# Reading a nanobody interface, one side chain at a time

The target is an Asp23/Gls24 family envelope stress response protein from Bacillaceae, possibly a single domain of it.

Target sequence: MLKKRNPVAEGIINTIVEANIDDFEHIEMYKRMQFTNIFPSPIGEALNISYPDNEKVKIKINVTVVDTPSVIQKLPVLQEKIAEEIREFTGVNVEKIDIAIKRYIHGKKQ

Starting nanobody: DVQLQESGGGLVQAGGSLRLSCAASGSLLDFKLIGWWRQAPGKEREFVARILLGALIRLADSVKGRFTISIDSAENTLALQMNRLKPEDTAVYYCFARGEDAYWGQGTQVTVSS

A model of the two together, with the target as the first chain:
Amino acid sequence: MLKKRNPVAEGIINTIVEANIDDFEHIEMYKRMQFTNIFPSPIGEALNISYPDNEKVKIKINVTVVDTPSVIQKLPVLQEKIAEEIREFTGVNVEKIDIAIKRYIHGKKQ
Amino acid sequence: DVQLQESGGGLVQAGGSLRLSCAASGSLLDFKLIGWWRQAPGKEREFVARILLGALIRLADSVKGRFTISIDSAENTLALQMNRLKPEDTAVYYCFARGEDAYWGQGTQVTVSS
Repeated sequence: MLKKRNPVAEGIINTIVEANIDDFEHIEMYKRMQFTNIFPSPIGEALNISYPDNEKVKIKINVTVVDTPSVIQKLPVLQEKIAEEIREFTGVNVEKIDIAIKRYIHGKKQ
Repeated sequence: DVQLQESGGGLVQAGGSLRLSCAASGSLLDFKLIGWWRQAPGKEREFVARILLGALIRLADSVKGRFTISIDSAENTLALQMNRLKPEDTAVYYCFARGEDAYWGQGTQVTVSS
């Protein structure tokens, strides 16, 4: 229990999560509605990282999805790719990734 | 306010090569993520390759061993070298950059004939 939270590793993990979500069409990081556009949406509302011990992380990701037949089936693939990339670049083991769908939006014609 | 402009697309026979370039109005090394996406008609857009934090490269499984992504910092361009092209690689290719906001290029057509 002597290991401190590592802000550099956390920054890398945040960026890996964003990059992997960007790889998937129809899945986006959740952004709360603003009554004005002058307040930036903090990333902390969409992504939470916790440290159950010195060697592991738990990740919770809030997403907005486009409601299409295949989008739910993509979530396990997204979880696996995030965990794989975090392990590869940081050496940190991901105990679990929870993805919470906070908003469904109507699918675009395509 | 970043503008991204792709070039280098065109028609090529299967087995051939093309090199795509993306010029940016701001320094490409300042982005957390830069890369290439593609979209074929009637399909979802597809990740192709990216560079994370200026150093960490990832390629889609379908292009590993055939495509290479790189930054030319002197020219401030992002490149995608595409070798052993297949008809399945036919798509519009988009340059993408993410900092606080996401920026997309207009796209360049790549067509691979058999």

Numbering runs sequentially along each chain, without an antibody scheme. All structures and binding effects here come from computation, not measurement.

The starting nanobody sits against a largely helical, acidic surface. CDR1 meets the target's Thr15, Glu18 and Ala19, while CDR3 meets Asp22. CDR2 lays leucines on Thr15, Ile16, Ala19 and Phe89 and pairs arginines with Asp23, Glu84 and Glu85. The framework reaches the stretch from Asp22 to Glu25, plus Lys74.

Each design makes one substitution in the parent, the best binder so far.

## 1. Asparagine in place of Arg98

Introducing asparagine in place of Arg98 in CDR3 lowers predicted affinity. The arginine packs against the target's Asp22 and forms a salt bridge with it. The variant has no reliable pose, perhaps because short, neutral asparagine cannot replace that pairing.

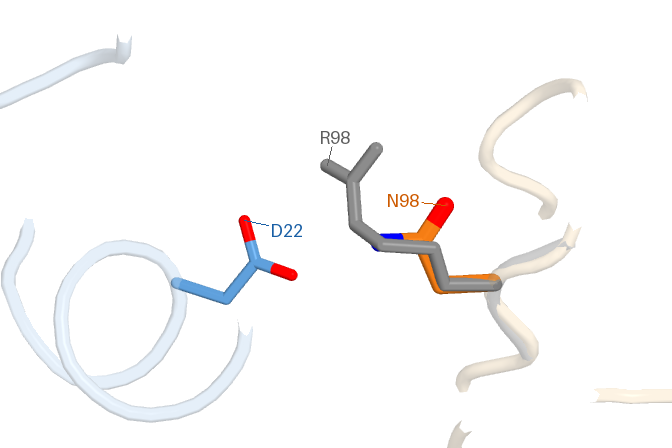
Asparagine (new, orange) in place of Arg98 (old, gray), overlaid on the parent's pose near Asp22 (target, blue). Only one of the repeated predictions is pictured each time, with dashes for its possible hydrogen bonds; a bond that most other predictions lack is treated as absent in the text.

## 2. Serine in place of Phe96

The variant with serine in place of Phe96 has lower modelled affinity than the parent. This CDR3 ring rests on the target's Asp22, and without it the binder is not confidently placed. Serine probably covers too little surface.

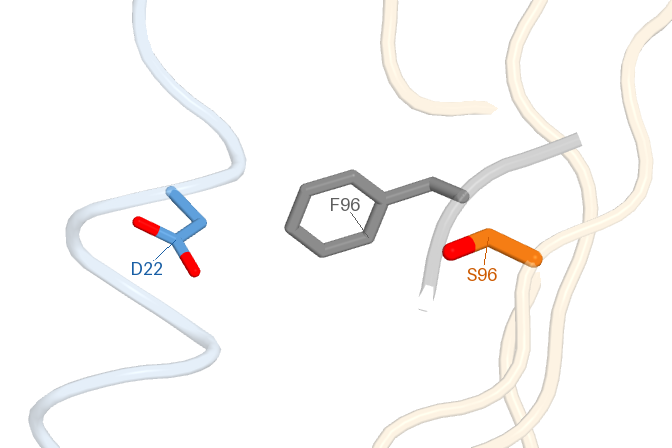
Serine in place of Phe96, with the target's Asp22.

## 3. Threonine in place of Lys32

Taken on its own, threonine in place of Lys32 appears to disfavor predicted binding. From CDR1, lysine lies against the target's Thr15 and pairs with Glu18. Threonine leaves the pose uncertain, plausibly for want of both reach and charge.

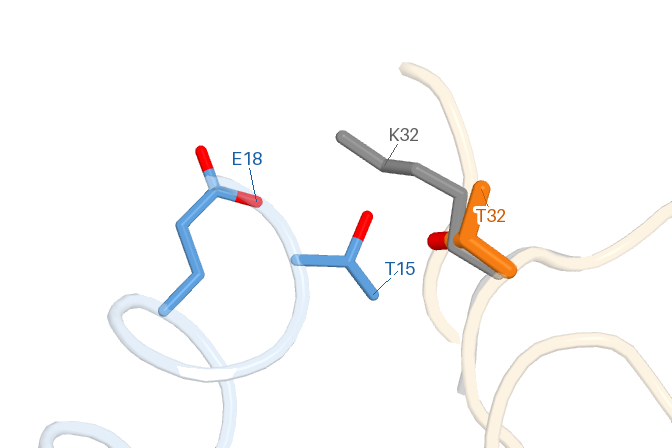
Threonine in place of Lys32, with the target's Thr15 and Glu18.

## 4. Histidine in place of Arg98

Introducing histidine in place of Arg98 lowers computed affinity. No dependable pose emerges to replace arginine's hold on the target's Asp22. Like asparagine, histidine is shorter and mostly uncharged, suggesting that polarity alone is insufficient here.

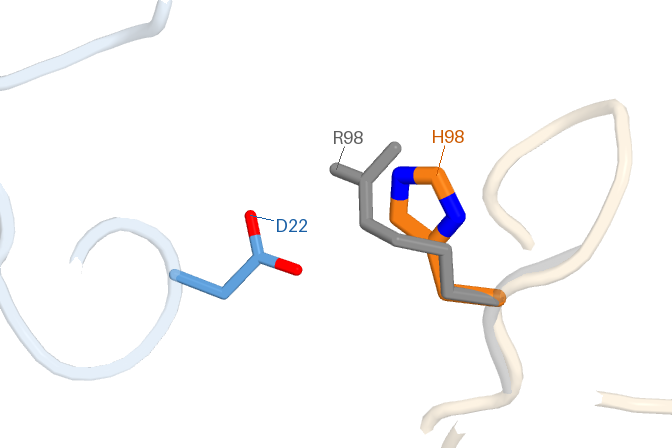
Histidine in place of Arg98, overlaid on the parent's pose near the target's Asp22.

## 5. Glycine in place of Leu52

With glycine in place of Leu52, predicted affinity falls below the parent's. This CDR2 leucine covers the target's Thr15, Ile16 and Ala19, and the variant's placement is unresolved. Removing the side chain likely empties a hydrophobic contact and may loosen the loop.

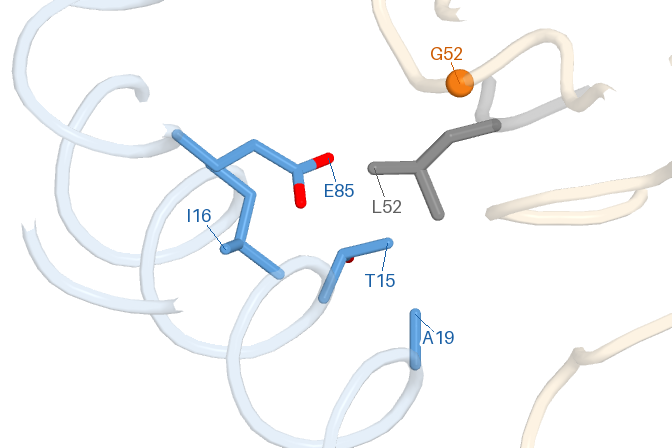
Glycine in place of Leu52, with the target's Thr15, Ile16, Ala19 and Glu85.

## 6. Phenylalanine in place of Arg50

By itself, phenylalanine in place of Arg50 appears unfavorable for modelled binding. The CDR2 arginine contacts the target's Ala19 and bridges both Asp23 and Glu85. A nonpolar ring can pair with neither acid, which may explain why no convincing pose is found.

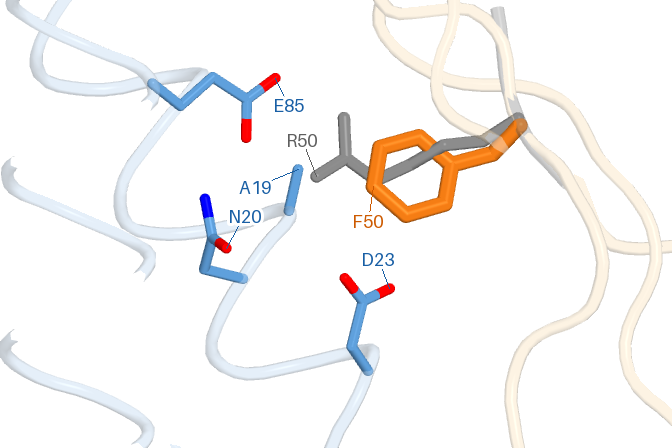
Phenylalanine in place of Arg50, overlaid on the parent's pose near the target's Ala19, Asn20, Asp23 and Glu85.

## 7. Methionine in place of Leu52

Introducing methionine in place of Leu52 raises predicted affinity. It keeps leucine's contacts with the target's Thr15 and Ile16 and exchanges Ala19 for Phe89, while the binder's Trp37 loses the target's Phe24. A longer, flexible hydrophobic chain seems to span this patch better. This design becomes the parent.

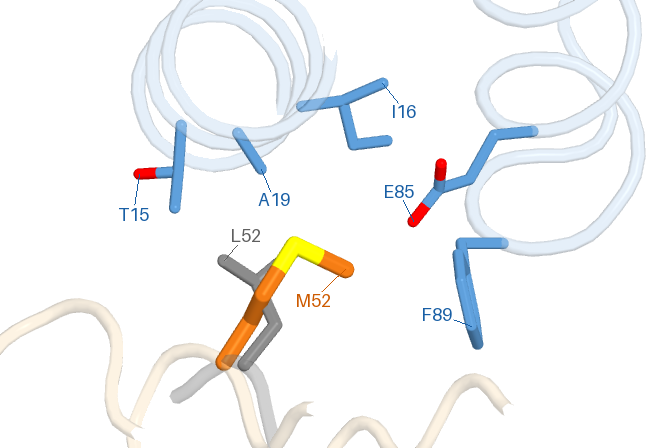
Methionine in place of Leu52, with the target's Thr15, Ile16, Ala19, Glu85 and Phe89.

## 8. Isoleucine in place of Leu56

The variant with isoleucine in place of Leu56 has lower computed affinity than the parent. Both side chains pack from CDR2 against the target's Phe89, so the contacts do not explain the difference. Leu56 stays.

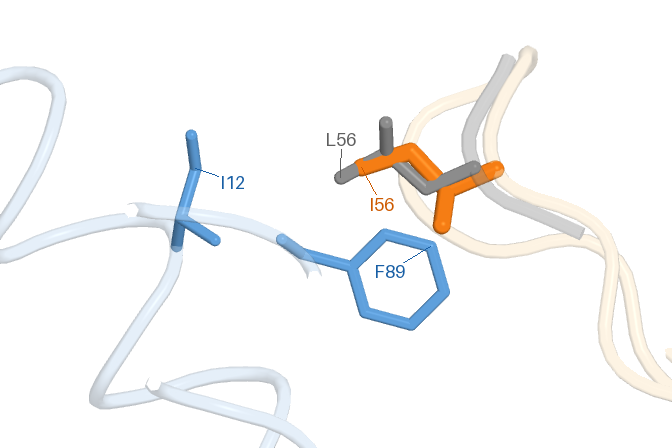
Isoleucine in place of Leu56, with the target's Ile12 and Phe89.

## 9. Lysine in place of Arg58

On its own, lysine in place of Arg58 appears to favor predicted binding. In the current parent, this CDR2 arginine forms salt bridges with the target's Glu85 and Glu88. Lysine keeps only the Glu88 bridge but still lies against Glu85, and the binder's Glu44 gains contact with the target's Glu25. The slimmer cation may fit better, though the contacts leave this unsettled. Lys58 is carried forward.

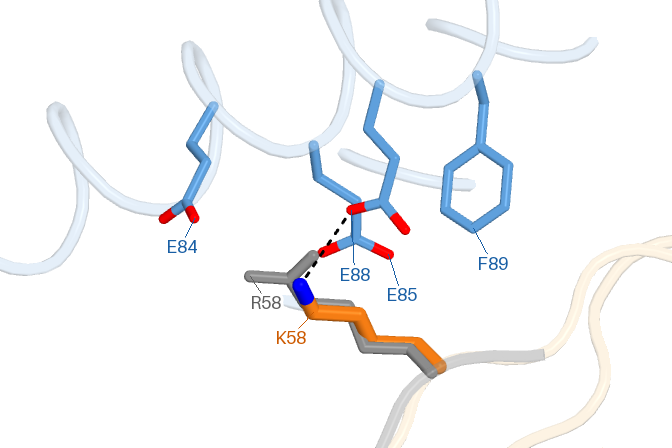
Lysine in place of Arg58, with the target's Glu84, Glu85, Glu88 and Phe89.

## 10. Isoleucine in place of Leu33

Introducing isoleucine in place of Leu33 in CDR1 raises modelled affinity. Leucine touches the target's Thr15 and Ala19; isoleucine adds Glu18, while the binder's Glu44 loses its packing against Glu25. Branching nearer the backbone may suit this helix face. Ile33 joins Met52 and Lys58 in the parent.

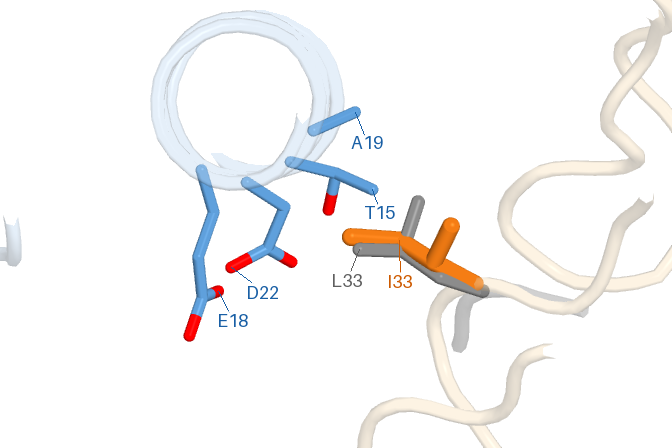
Isoleucine in place of Leu33, with the target's Thr15, Glu18, Ala19 and Asp22.

## 11. Phenylalanine in place of Glu100

With phenylalanine in place of Glu100, predicted affinity is similar to the parent's. The CDR3 glutamate only grazes the target's Lys31. The variant makes a backbone hydrogen bond to that residue, with no evident benefit, and the parent stands.

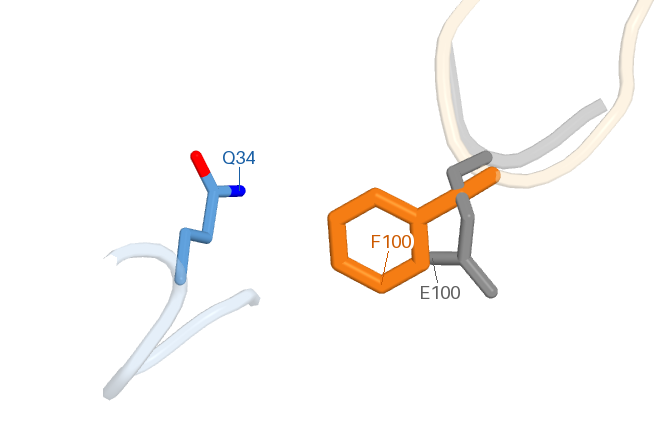
Phenylalanine in place of Glu100, with the target's Gln34.

## 12. Isoleucine in place of Glu100

Taken alone, isoleucine in place of Glu100 appears neutral for computed binding. Both residues merely brush the target's Lys31. Acidic, aromatic and aliphatic side chains fare alike, suggesting a peripheral position. Glu100 remains.

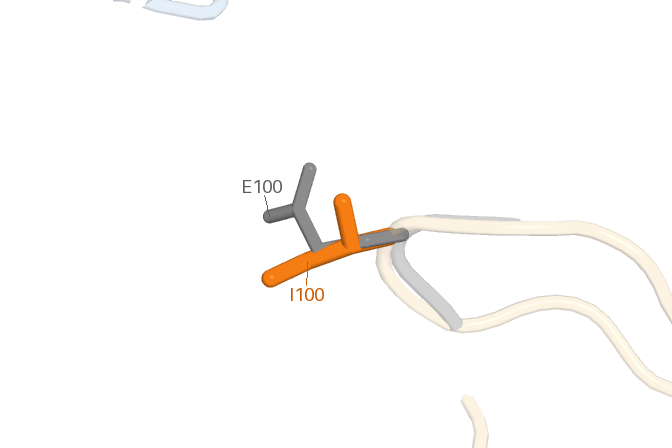
Isoleucine in place of Glu100, with no target residue close enough to draw.

## 13. Tyrosine in place of Arg50

Introducing tyrosine in place of Arg50 sharply lowers predicted affinity. The binder adopts a different pose, in which tyrosine still contacts the target's Ala19 and hydrogen bonds to Glu85, but the salt bridges to Asp23 and Glu85 are gone. Together with phenylalanine, this suggests that the acidic pair needs a positive partner.

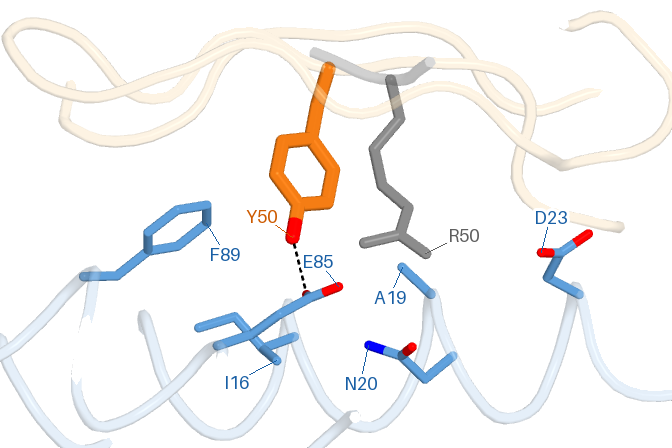
Tyrosine in place of Arg50, with the target's Ile16, Ala19, Asn20, Asp23, Glu85 and Phe89.

## 14. Methionine in place of Phe31

The variant with methionine in place of the binder's Phe31 roughly matches the parent in modelled affinity. Neither side chain at this CDR1 position makes persistent target contact, which probably explains the indifference. The parent is unchanged.

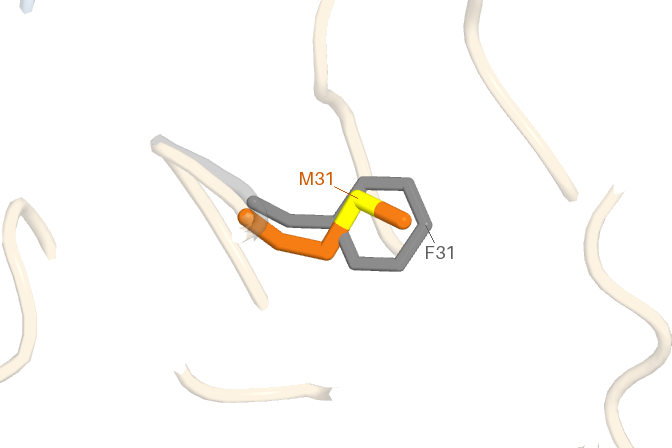
Methionine in place of Phe31, with no target residue close enough to draw.

## 15. Arginine in place of Ile33

By itself, arginine in place of Ile33 appears to strongly disfavor predicted binding. It keeps packing on the target's Glu18 and Ala19, loses Thr15, and forms salt bridges with Glu18 and Asp22. Meanwhile, the binder's Phe96 loses Asp22, and Arg98 loses its packing and salt bridge with Glu18. The newcomer seems to compete for acids that CDR3 already engages, so new salt bridges need not be a net gain.

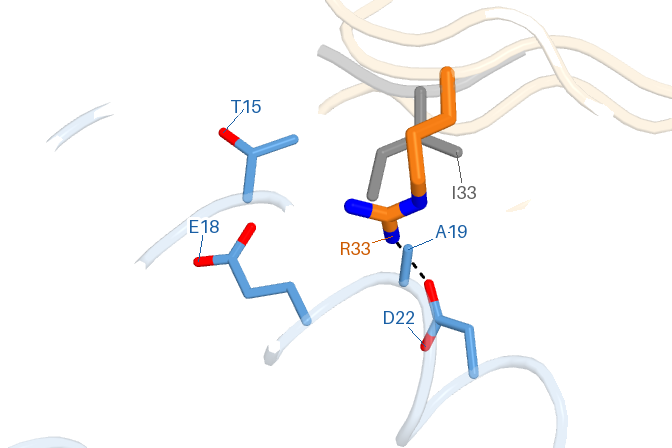
Arginine in place of Ile33, with the target's Thr15, Glu18, Ala19 and Asp22.

## 16. Tyrosine in place of Leu53

Introducing tyrosine in place of Leu53 in CDR2 lowers computed affinity. Tyrosine retains leucine's packing on the target's Ile12 and Thr15 and adds hydrogen bonds to Thr15 and the Gly11 backbone. However, the binder's Ile33 loses contact with Glu18. The larger ring may disturb the neighboring fit more than its bonds repay.

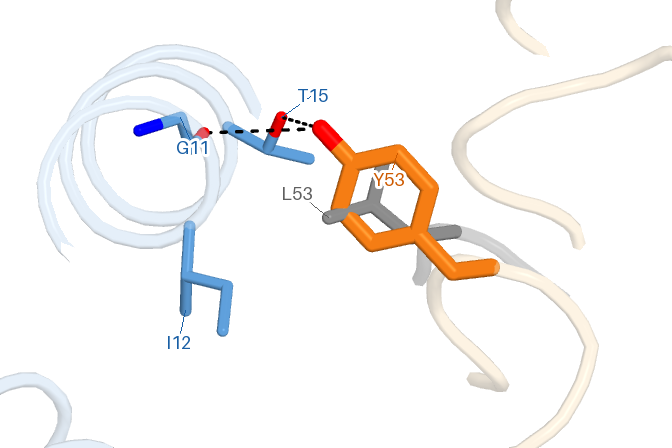
Tyrosine in place of Leu53, with the target's Gly11, Ile12 and Thr15.

## 17. Glycine in place of Ala102

With glycine in place of Ala102, predicted affinity stays near the parent's. Neither residue at this CDR3 position steadily engages the target, so the methyl group probably contributes little. Ala102 is retained.

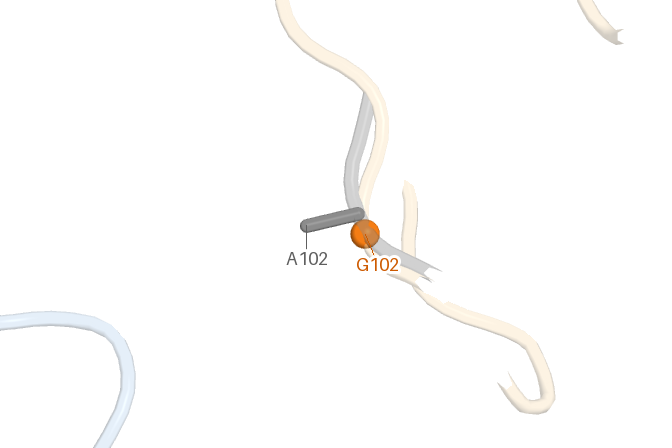
Glycine in place of Ala102, with no target residue close enough to draw.

## What this target wants

The best is design 10, carrying Ile33, Met52 and Lys58. It is predicted to bind far better than the starting nanobody, with a moderately confident interface.

Final sequence: DVQLQESGGGLVQAGGSLRLSCAASGSLLDFKIIGWWRQAPGKEREFVARIMLGALIKLADSVKGRFTISIDSAENTLALQMNRLKPEDTAVYYCFARGEDAYWGQGTQVTVSS

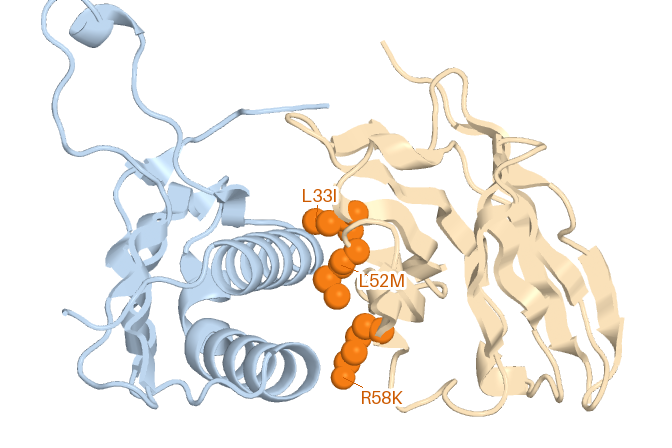
The final complex, with the target pale blue, the binder pale orange and the substituted side chains as orange spheres.

The predictions favor long, positive side chains facing the target's acids: Lys32 at Glu18, Arg50 at Asp23 and Glu85, Lys58 at Glu88, and Arg98 at Glu18 and Asp22. They also favor closely fitted hydrophobic packing: Ile33 across Thr15, Glu18 and Ala19; Met52, Leu53 and Leu56 over the patch formed by Ile12, Thr15, Ile16 and Phe89; and Phe96 against Asp22. Binder positions 31, 100 and 102 tolerate the substitutions tried.

The predictions argue against removing the charge at binder positions 32, 50 or 98, stripping bulk from 52 or 96, and placing isoleucine at 56. They also disfavor arginine at 33 and tyrosine at 53, where added polar contacts come at the expense of existing ones.